Interviewer: What is the target, and where does the binder sit on it?

Designer: It is a MarR family transcriptional regulator from Alphaproteobacteria. A helical minibinder of 69 residues lies against a mostly helical patch of its surface. All structures and binding effects discussed here are computed, not measured.

Interviewer: The target sequence is: MPKLTAATPPLPPPLSEHICRTIYATNLAIQRVHKVVLDELGITYLQYLVLNLLWDRDNQSVSELSGQLELEPSTLTPLLKRLEAAGHLTRLRNPQDERQVLISLTDQGRAMQLQAGCVGTNLVEKAGMSVDDLRQLNASIRALHDRLTDPGAEGEG

The starting binder is: SDEQEAAEREIVRYLRKKMGKGFDEYLAAVREREMRKAEEAGADEAGLQEVRDLIFRILKALQEIYLKQ

This is the structural model for those sequences.
């Protein structure tokens, strides 16, 4: 812990600068690790993230996907149309709420999960971290994300 | 069925040659994940059979991707 002078507060490292730089660089590093798989699959990273969400839970609305990716629907819709044209998913109006468009994987889109896993980068292997360390890291990042996006936190800073 | 199982073994043999030894491990992981999801949702034997049918369809679709290349 750095020593304080009588005239100034402690001078810790600027946490906001370190966090911003580290998260930015880490995101780029993760994308580079995935690039081998993405090139083999012929899709963009954002398309891969969409498919990854659907592999986890199929049959989601555009609104649900937009929310999880934190993208505007207007940004996501052209990407979904390209995935549909490529045969990986279908887009159908929800008969119970015609304002919603539901996204479901085709068999080809589900098969891409196997293709990605088998030709893919092993992010966990490259990280060289224990499962417990990765779980704790994910929990911390998620907690930070939730606090930064909580509308009720805006006036408390 | 015996016929589906035989067809599946042939597809798996083809895909293993195309994708290497890691294929068996990843396929096993996908099977386990889908079976666990079905069991947690309360699936009976018919529901578990639906998972096996899904896996077979996925394998056929993946084979078709490589045949088109």
């Amino acid at each position: 812990m750095p020593k304080l002078t009588a005239a100034t507060p402690p001078l810790p490292p600027p946490l906001s600068e370190h966090i911003c730089r580290t998260i930015y660089a880490t995101n780029l590093a993760i994308q580079r690790v995935h690039k081998v798989v993405l090139d083999e699959l012929g899709i963009t990273y954002l398309q891969y993230l969409v498919l990854n969400l659907l592999w986890d839970r199929d049959n989601q609305s555009v609104s649900e996907l937009s929310g999880q990716l934190e993208l505007e629907p207007s940004t996501l819709t052209p990407l979904l149309k390209r995935l549909e044209a490529a045969g990986h998913l279908t887009r159908l109006r929800n008969p119970q709420d015609e304002r919603q468009v539901l996204i479901s994987l085709t068999d080809q889109g589900r098969a891409m999960q196997l293709q990605a896993g088998c030709v893919g980068t092993n992010l966990v292997e490259k990280a060289g971290m224990s499962v417990d360390d990765l779980r704790q890291l994910n929990a911390s990042i998620r907690a930070l994300h939730d606090r930064l996006t909580d509308p009720g936190a805006e006036g408390e800073g | 069925s015996d016929e589906q199982e035989a067809a599946e073994r042939e597809i798996v043999r083809y895909l293993r040659k195309k994708m290497g030894k890691g294929f068996d491990e990843y396929l096993a992981a996908v099977r386990e994940r889908e079976m666990r999801k079905a069991e947690e949702a309360g699936a009976d034997e018919a529901g578990l059979q639906e998972v096996r049918d899904l896996i077979f369809r996925i394998l056929k679709a993946l084979q078709e991707i490589y045949l088109k290349q």

What happens when the binder takes p.Phe23Val, p.Leu27Phe and p.Ile58Val together?

Designer: The variant ranks far worse than the start, our incumbent. Originally Phe23 rests on target Cys118, Leu27 grazes target Leu114, and Ile58 meets target Arg110 and Ala111. The variant cannot be placed reliably, and no single edit can be blamed.

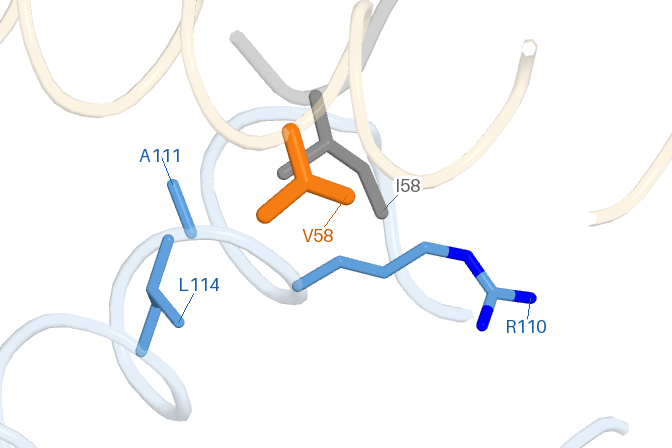
The p.Ile58Val edit near target Arg110, Ala111 and Leu114, with the old side chain gray, the new one orange and target residues blue. Here and below, any dashes link polar atoms that lie close in one sampled model; the text counts only contacts that most of the models share.

Interviewer: What about p.Arg33Asn, in the second helix?

Designer: Predicted binding is about unchanged, so the incumbent stays. Arg33 only brushes target Trp55, Asp56 and Gln113, and asparagine makes no lasting contact. Elsewhere, gains including hydrogen bonds from binder Lys37 may offset lost packing on target Cys118.

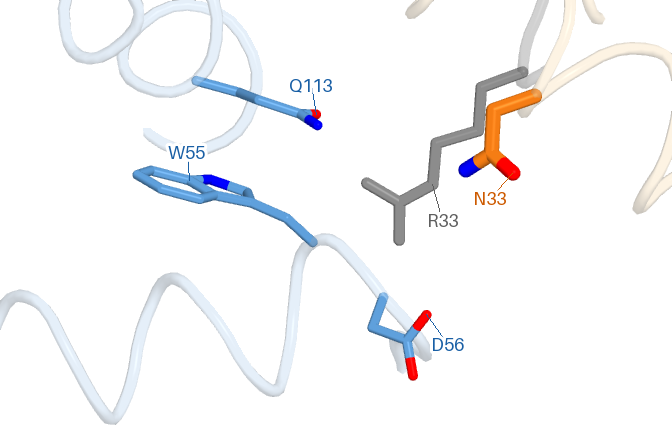
The p.Arg33Asn edit near target Trp55, Asp56 and Gln113.

Interviewer: And p.Ala6Glu, p.Ala61Asp and p.Ile65Asp?

Designer: They are predicted to impair binding severely, leaving no dependable pose. Ala6 makes no steady contact, but Ala61 lies against target Asp107 and Ile65 against target Gln108. A carboxylate beside Asp107 could be repelled, though that edit is not isolated.

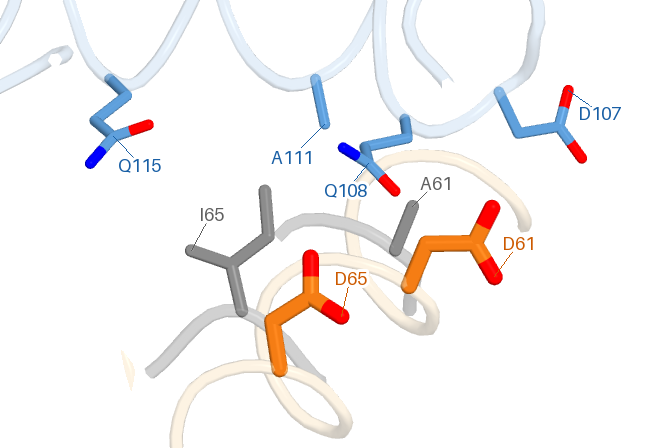
The p.Ile65Asp and p.Ala61Asp edits overlaid on the earlier pose, with target Asp107, Gln108, Ala111 and Gln115.

Interviewer: How does p.Leu59Arg fare, in the third helix?

Designer: It ranks far worse. Leu59 lightly touches target Leu114, and with arginine the binder's placement is uncertain. So light a contact explains little, but a charge here may disturb the binder's own hydrophobic packing.

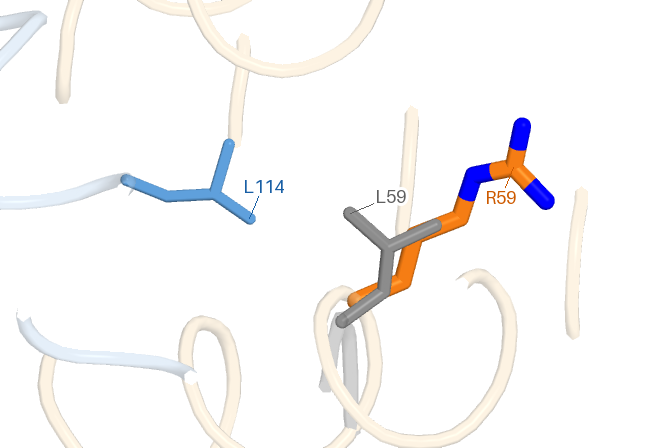
The p.Leu59Arg edit overlaid on the earlier pose, with target Leu114.

Interviewer: What does p.Ile58Ser do next door?

Designer: The modelled interaction gets weaker. Ile58 covers target Arg110 and Ala111, while the serine variant has no reliable pose. Small, polar serine probably offers too little nonpolar surface here.

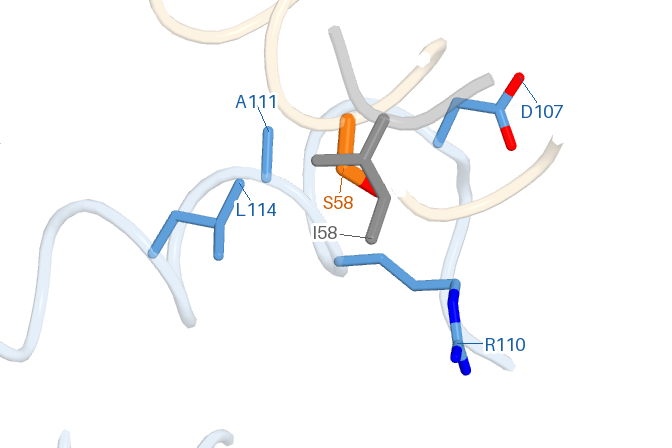
The p.Ile58Ser edit near target Asp107, Arg110, Ala111 and Leu114.

Interviewer: And p.Tyr26Ala, in the second helix?

Designer: This variant ranks better and becomes the incumbent. Tyrosine spans target Gln113, Leu114, Gly117 and Cys118, whereas alanine keeps only Gly117 and Cys118. Binder Lys37 also gains hydrogen bonds to the backbone of target Trp55 and Asp56. A small side chain facing glycine may let the helix settle closer.

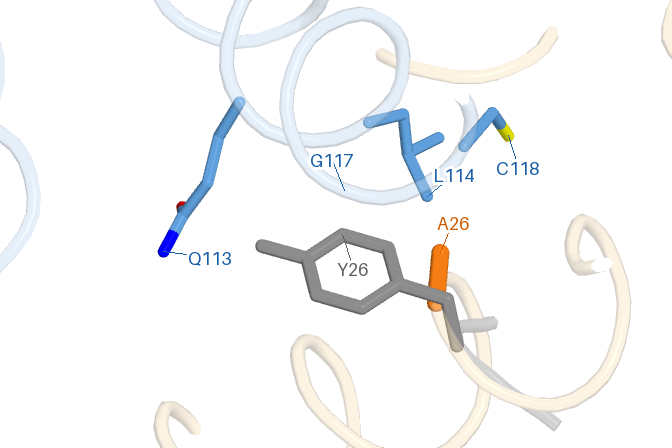
The p.Tyr26Ala edit near target Gln113, Leu114, Gly117 and Cys118.

Interviewer: What about p.Ala41Lys, farther along that helix?

Designer: The ranking is essentially level, and the edit is not kept. Neither residue holds a contact with the target, which probably explains the indifference.

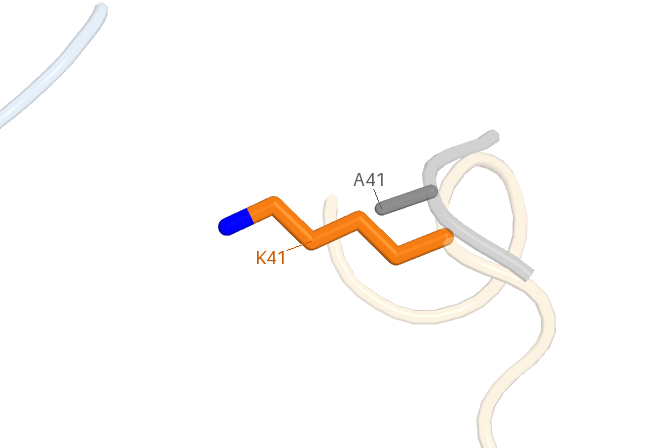
The p.Ala41Lys edit, with no target residue close enough to draw.

Interviewer: How does p.Leu54Trp do, in the third helix?

Designer: It is predicted to impair binding greatly. Leu54 leans on target Arg110, and tryptophan leaves no trustworthy arrangement. Leucine can fit against the hydrocarbon stretch of arginine, where a rigid indole may be too bulky.

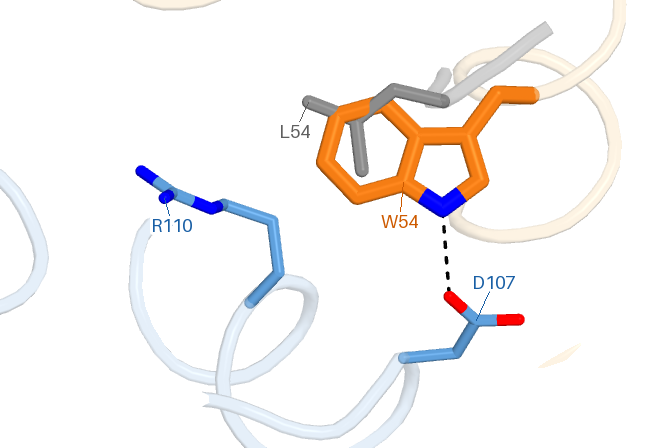
The p.Leu54Trp edit near target Asp107 and Arg110.

Interviewer: And p.Lys37Ala?

Designer: That ranks worse. From the second helix, Lys37 donates hydrogen bonds to the backbone of target Trp55 and Asp56. Alanine has neither the reach nor the donor group, and the lost contact is the likely cost.

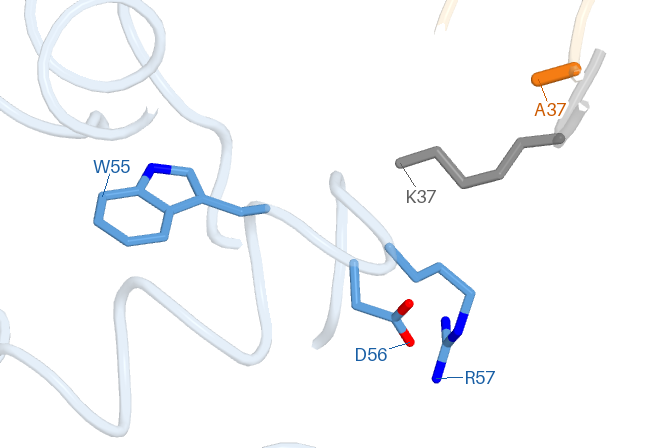
The p.Lys37Ala edit near target Trp55, Asp56 and Arg57.

Interviewer: What comes of combining p.Leu27Val, p.Glu34Asp and p.Leu59Val?

Designer: The modelled interaction gets much weaker. In the incumbent, Leu27 presses on target Leu114, Leu59 grazes it, and Glu34 skims target Trp55 and Gln113. The variant has no convincing pose. Shortening all three side chains may loosen packing, but their effects cannot be separated.

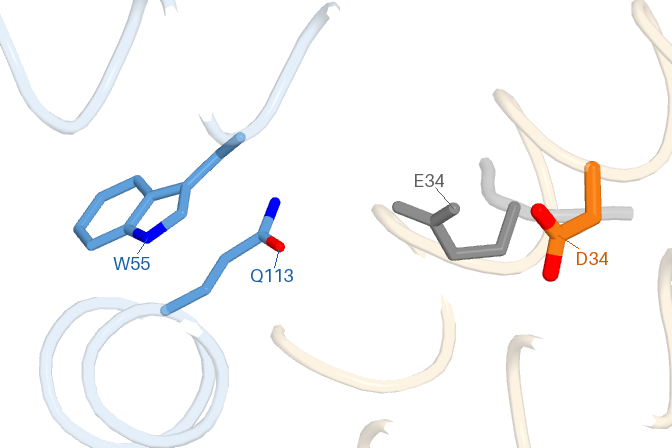
The p.Glu34Asp edit overlaid on the earlier pose, with target Trp55 and Gln113.

Interviewer: What about p.Arg33Gln?

Designer: It is predicted to improve binding and joins Ala26 in the incumbent. Arginine's salt bridge to target Asp56 gives way to hydrogen bonds with target Gln113 and the Trp55 backbone. Glutamine's amide can both donate and accept, which seems to suit this polar edge.

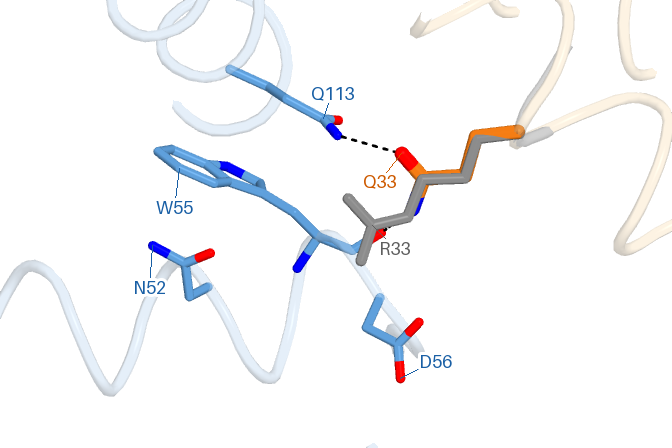
The p.Arg33Gln edit near target Asn52, Trp55, Asp56 and Gln113.

Interviewer: And p.Ala26Phe, p.Val30Tyr and p.Gln63Tyr together?

Designer: The variant ranks worse. Phe26 adds contact with target Leu114, position 30 stays on target Gln113 and Leu114, and position 63 remains uninvolved. Binder Tyr66 gains target Gln115, but Leu27 loses its packing and Gln33 its hydrogen bonds. The added bulk may displace the second helix.

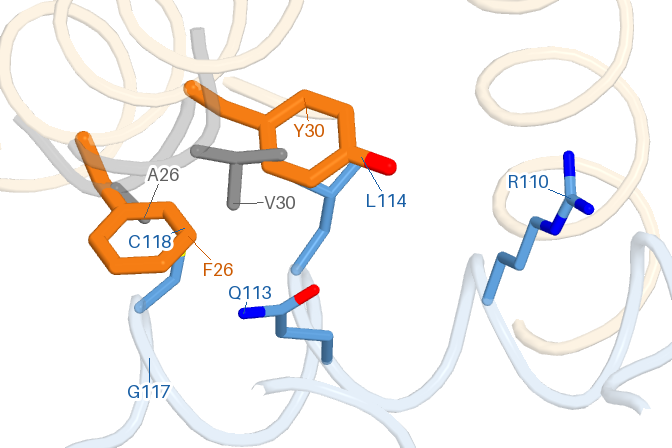
The p.Ala26Phe and p.Val30Tyr edits near target Gln113, Leu114, Gly117 and Cys118.

Interviewer: How about p.Leu27Tyr, p.Gln33Arg and p.Glu34Asp?

Designer: Together they make the modelled interaction far weaker. Tyr27 only grazes target Leu114, where leucine packs, and Asp34 loses glutamate's salt bridge to target Arg110. Arg33 preserves glutamine's hydrogen bonds. Binder Ala26 shifts from target Gly117 and Cys118 to Leu114, and binder Phe23 also leaves Cys118, so several losses may contribute.

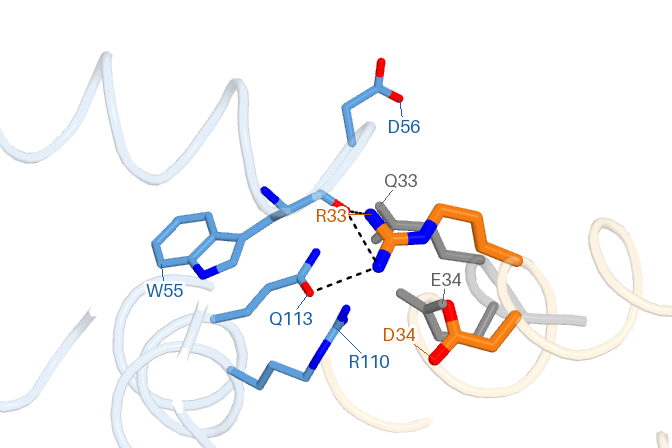
The p.Gln33Arg and p.Glu34Asp edits near target Trp55, Asp56, Arg110 and Gln113.

Interviewer: What does p.Lys37Tyr do?

Designer: It is predicted to impair binding. Tyrosine removes a positive charge near target Arg110, but also gives up lysine's bonds to the target backbone and its packing on target Asp56, with nothing in return. Those contacts apparently outweigh any repulsion.

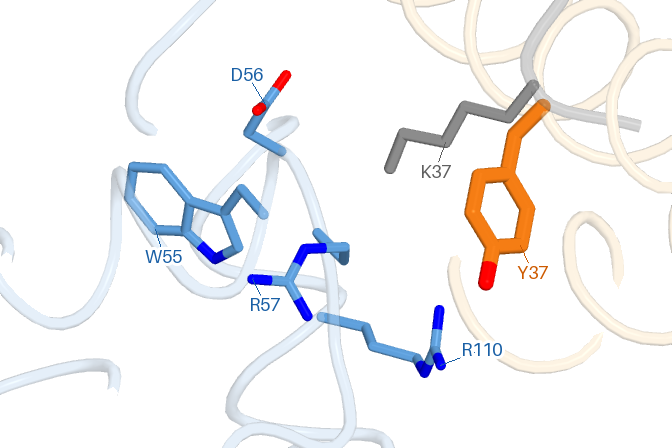
The p.Lys37Tyr edit near target Trp55, Asp56, Arg57 and Arg110.

Interviewer: And p.Val30Ile, p.Ile58Thr and p.Leu62Ala?

Designer: The combination ranks better, and all three enter the incumbent. Ile30 retains target Gln113 and Leu114. Thr58 keeps target Arg110 but releases Ala111 and Leu114. Leu62's packing on target Leu114 and Gln115 shrinks to alanine's light touch on Ala111 and Leu114. Binder Met19 gains Leu114 as binder Leu27 loses it. Trimming the third helix while enlarging the second may improve the fit, but no edit earns individual credit.

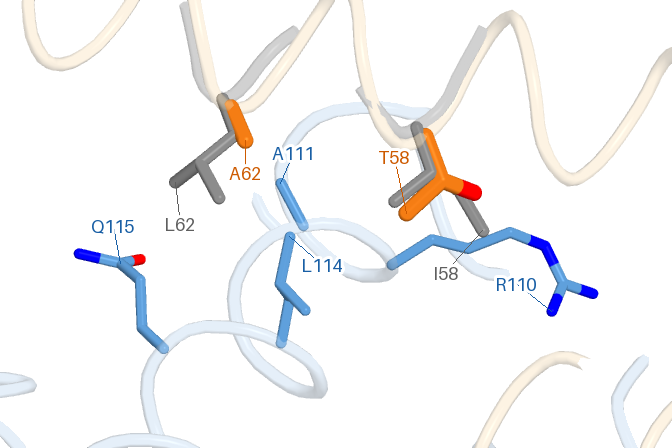
The p.Ile58Thr and p.Leu62Ala edits near target Arg110, Ala111, Leu114 and Gln115.

Interviewer: How does p.Gln33Asn compare?

Designer: The modelled interaction weakens. Asparagine keeps the backbone bond to target Trp55 and adds Asp56, but binder Lys37 loses its Trp55 bond. Binder Ala26 leaves target Gly117 and, with Leu27, meets target Leu114. The shorter amide may draw the helix into a poorer position.

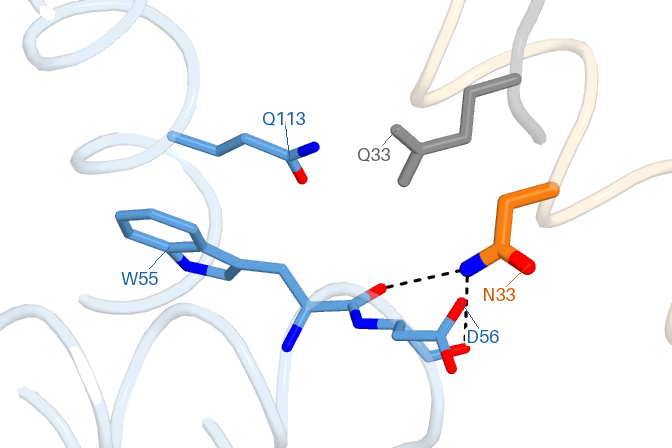
The p.Gln33Asn edit near target Trp55, Asp56 and Gln113.

Interviewer: What about p.Ile30Tyr?

Designer: It ranks about the same, so isoleucine stays. Both lie against target Gln113 and Leu114, suggesting room for a ring. Binder Phe23 loses Leu114 and binder Arg57 approaches the like charge of target Arg110, without a clear net cost.

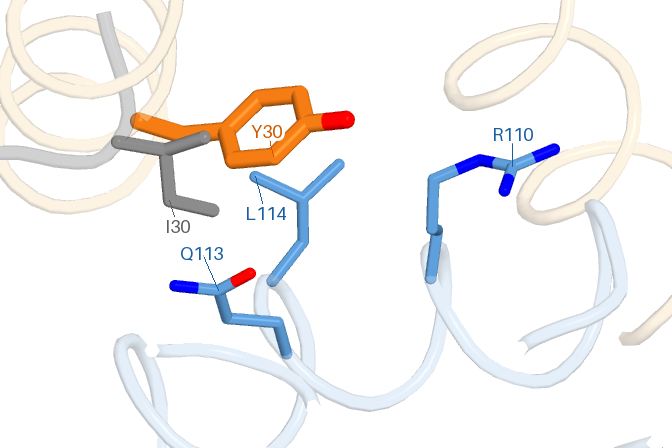
The p.Ile30Tyr edit near target Arg110, Gln113 and Leu114.

Interviewer: And p.Leu15Ile, in the first helix?

Designer: That variant ranks far worse. Leucine's faint contact with target Leu114 disappears, binder Leu27 regains Leu114, and binder Ala26 loses target Gly117. These shifts hardly explain so large a drop. Branching nearer the backbone might upset the binder's core.

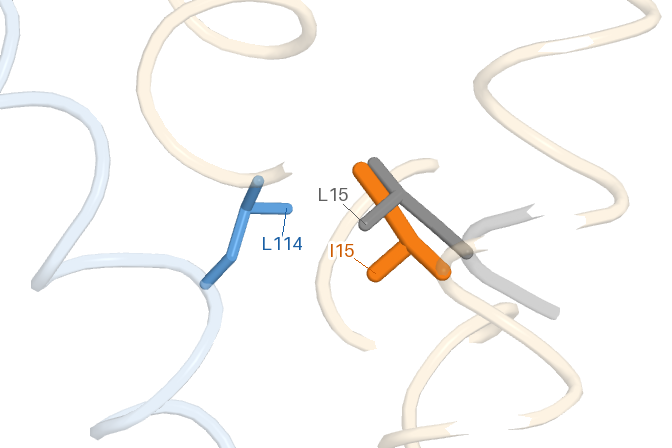
The p.Leu15Ile edit near target Leu114.

Interviewer: What happens with p.Glu34Gln?

Designer: The edit is predicted to impair binding. Glu34 brushes target Trp55 and Arg110, and glutamine only Arg110. Binder Leu27 gains target Leu114, while Ala26 loses target Gly117 and Lys37 its bond to target Trp55. The negative charge may help by sitting near Arg110, even without a steady salt bridge.

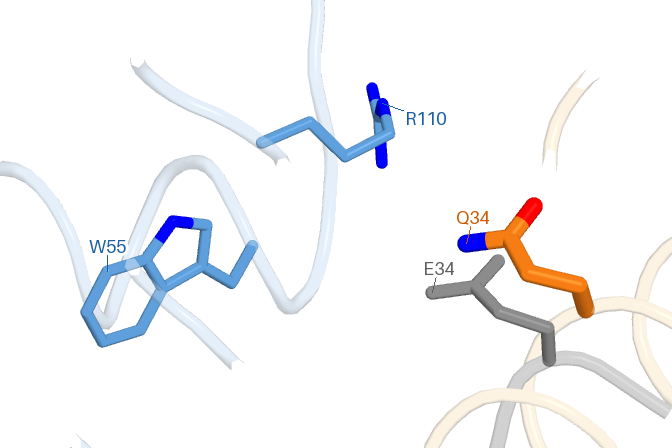
The p.Glu34Gln edit near target Trp55 and Arg110.

Interviewer: Which design is best overall?

Designer: The incumbent carrying p.Tyr26Ala, p.Val30Ile, p.Arg33Gln, p.Ile58Thr and p.Leu62Ala. It ranks far better than the start, and its interface is predicted with confidence.

Its sequence is: SDEQEAAEREIVRYLRKKMGKGFDEALAAIREQEMRKAEEAGADEAGLQEVRDLIFRTLKAAQEIYLKQ

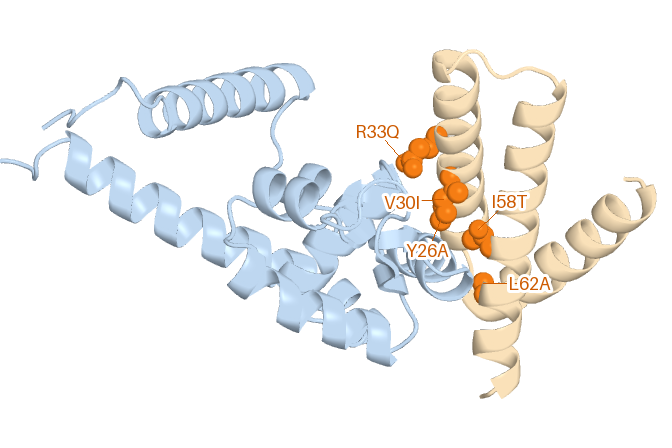
The whole final complex, with the target pale blue, the binder pale orange and side chains that differ from the start as orange spheres.

Interviewer: So what does this target want from a binder?

Designer: The predictions favor nonpolar cover around target Leu114 and Cys118, supplied by binder Met19, Phe23 and Ile30, with a small alanine at 26 facing target Gly117. Position 30 also tolerates tyrosine. At the polar edge they favor long hydrogen bond donors, with Gln33 reaching the backbone of target Trp55, and Lys37 that of Trp55 and Asp56.

On the third helix, Leu54 and Thr58 rest on target Arg110, while binder Ala61 and Arg57 meet target Asp107, the arginine through a salt bridge. Thr58 and Ala62 are supported only as a set with Ile30.

The predictions also favor keeping Leu15, Leu59 and the acidic Glu34, despite their light contacts. They argue against tryptophan at 54, serine at 58, arginine at 59, asparagine in place of Gln33, and alanine or tyrosine at 37. Aspartates at 61 and 65 and replacements for Leu27 look unfavorable too, though only on the evidence of combined edits.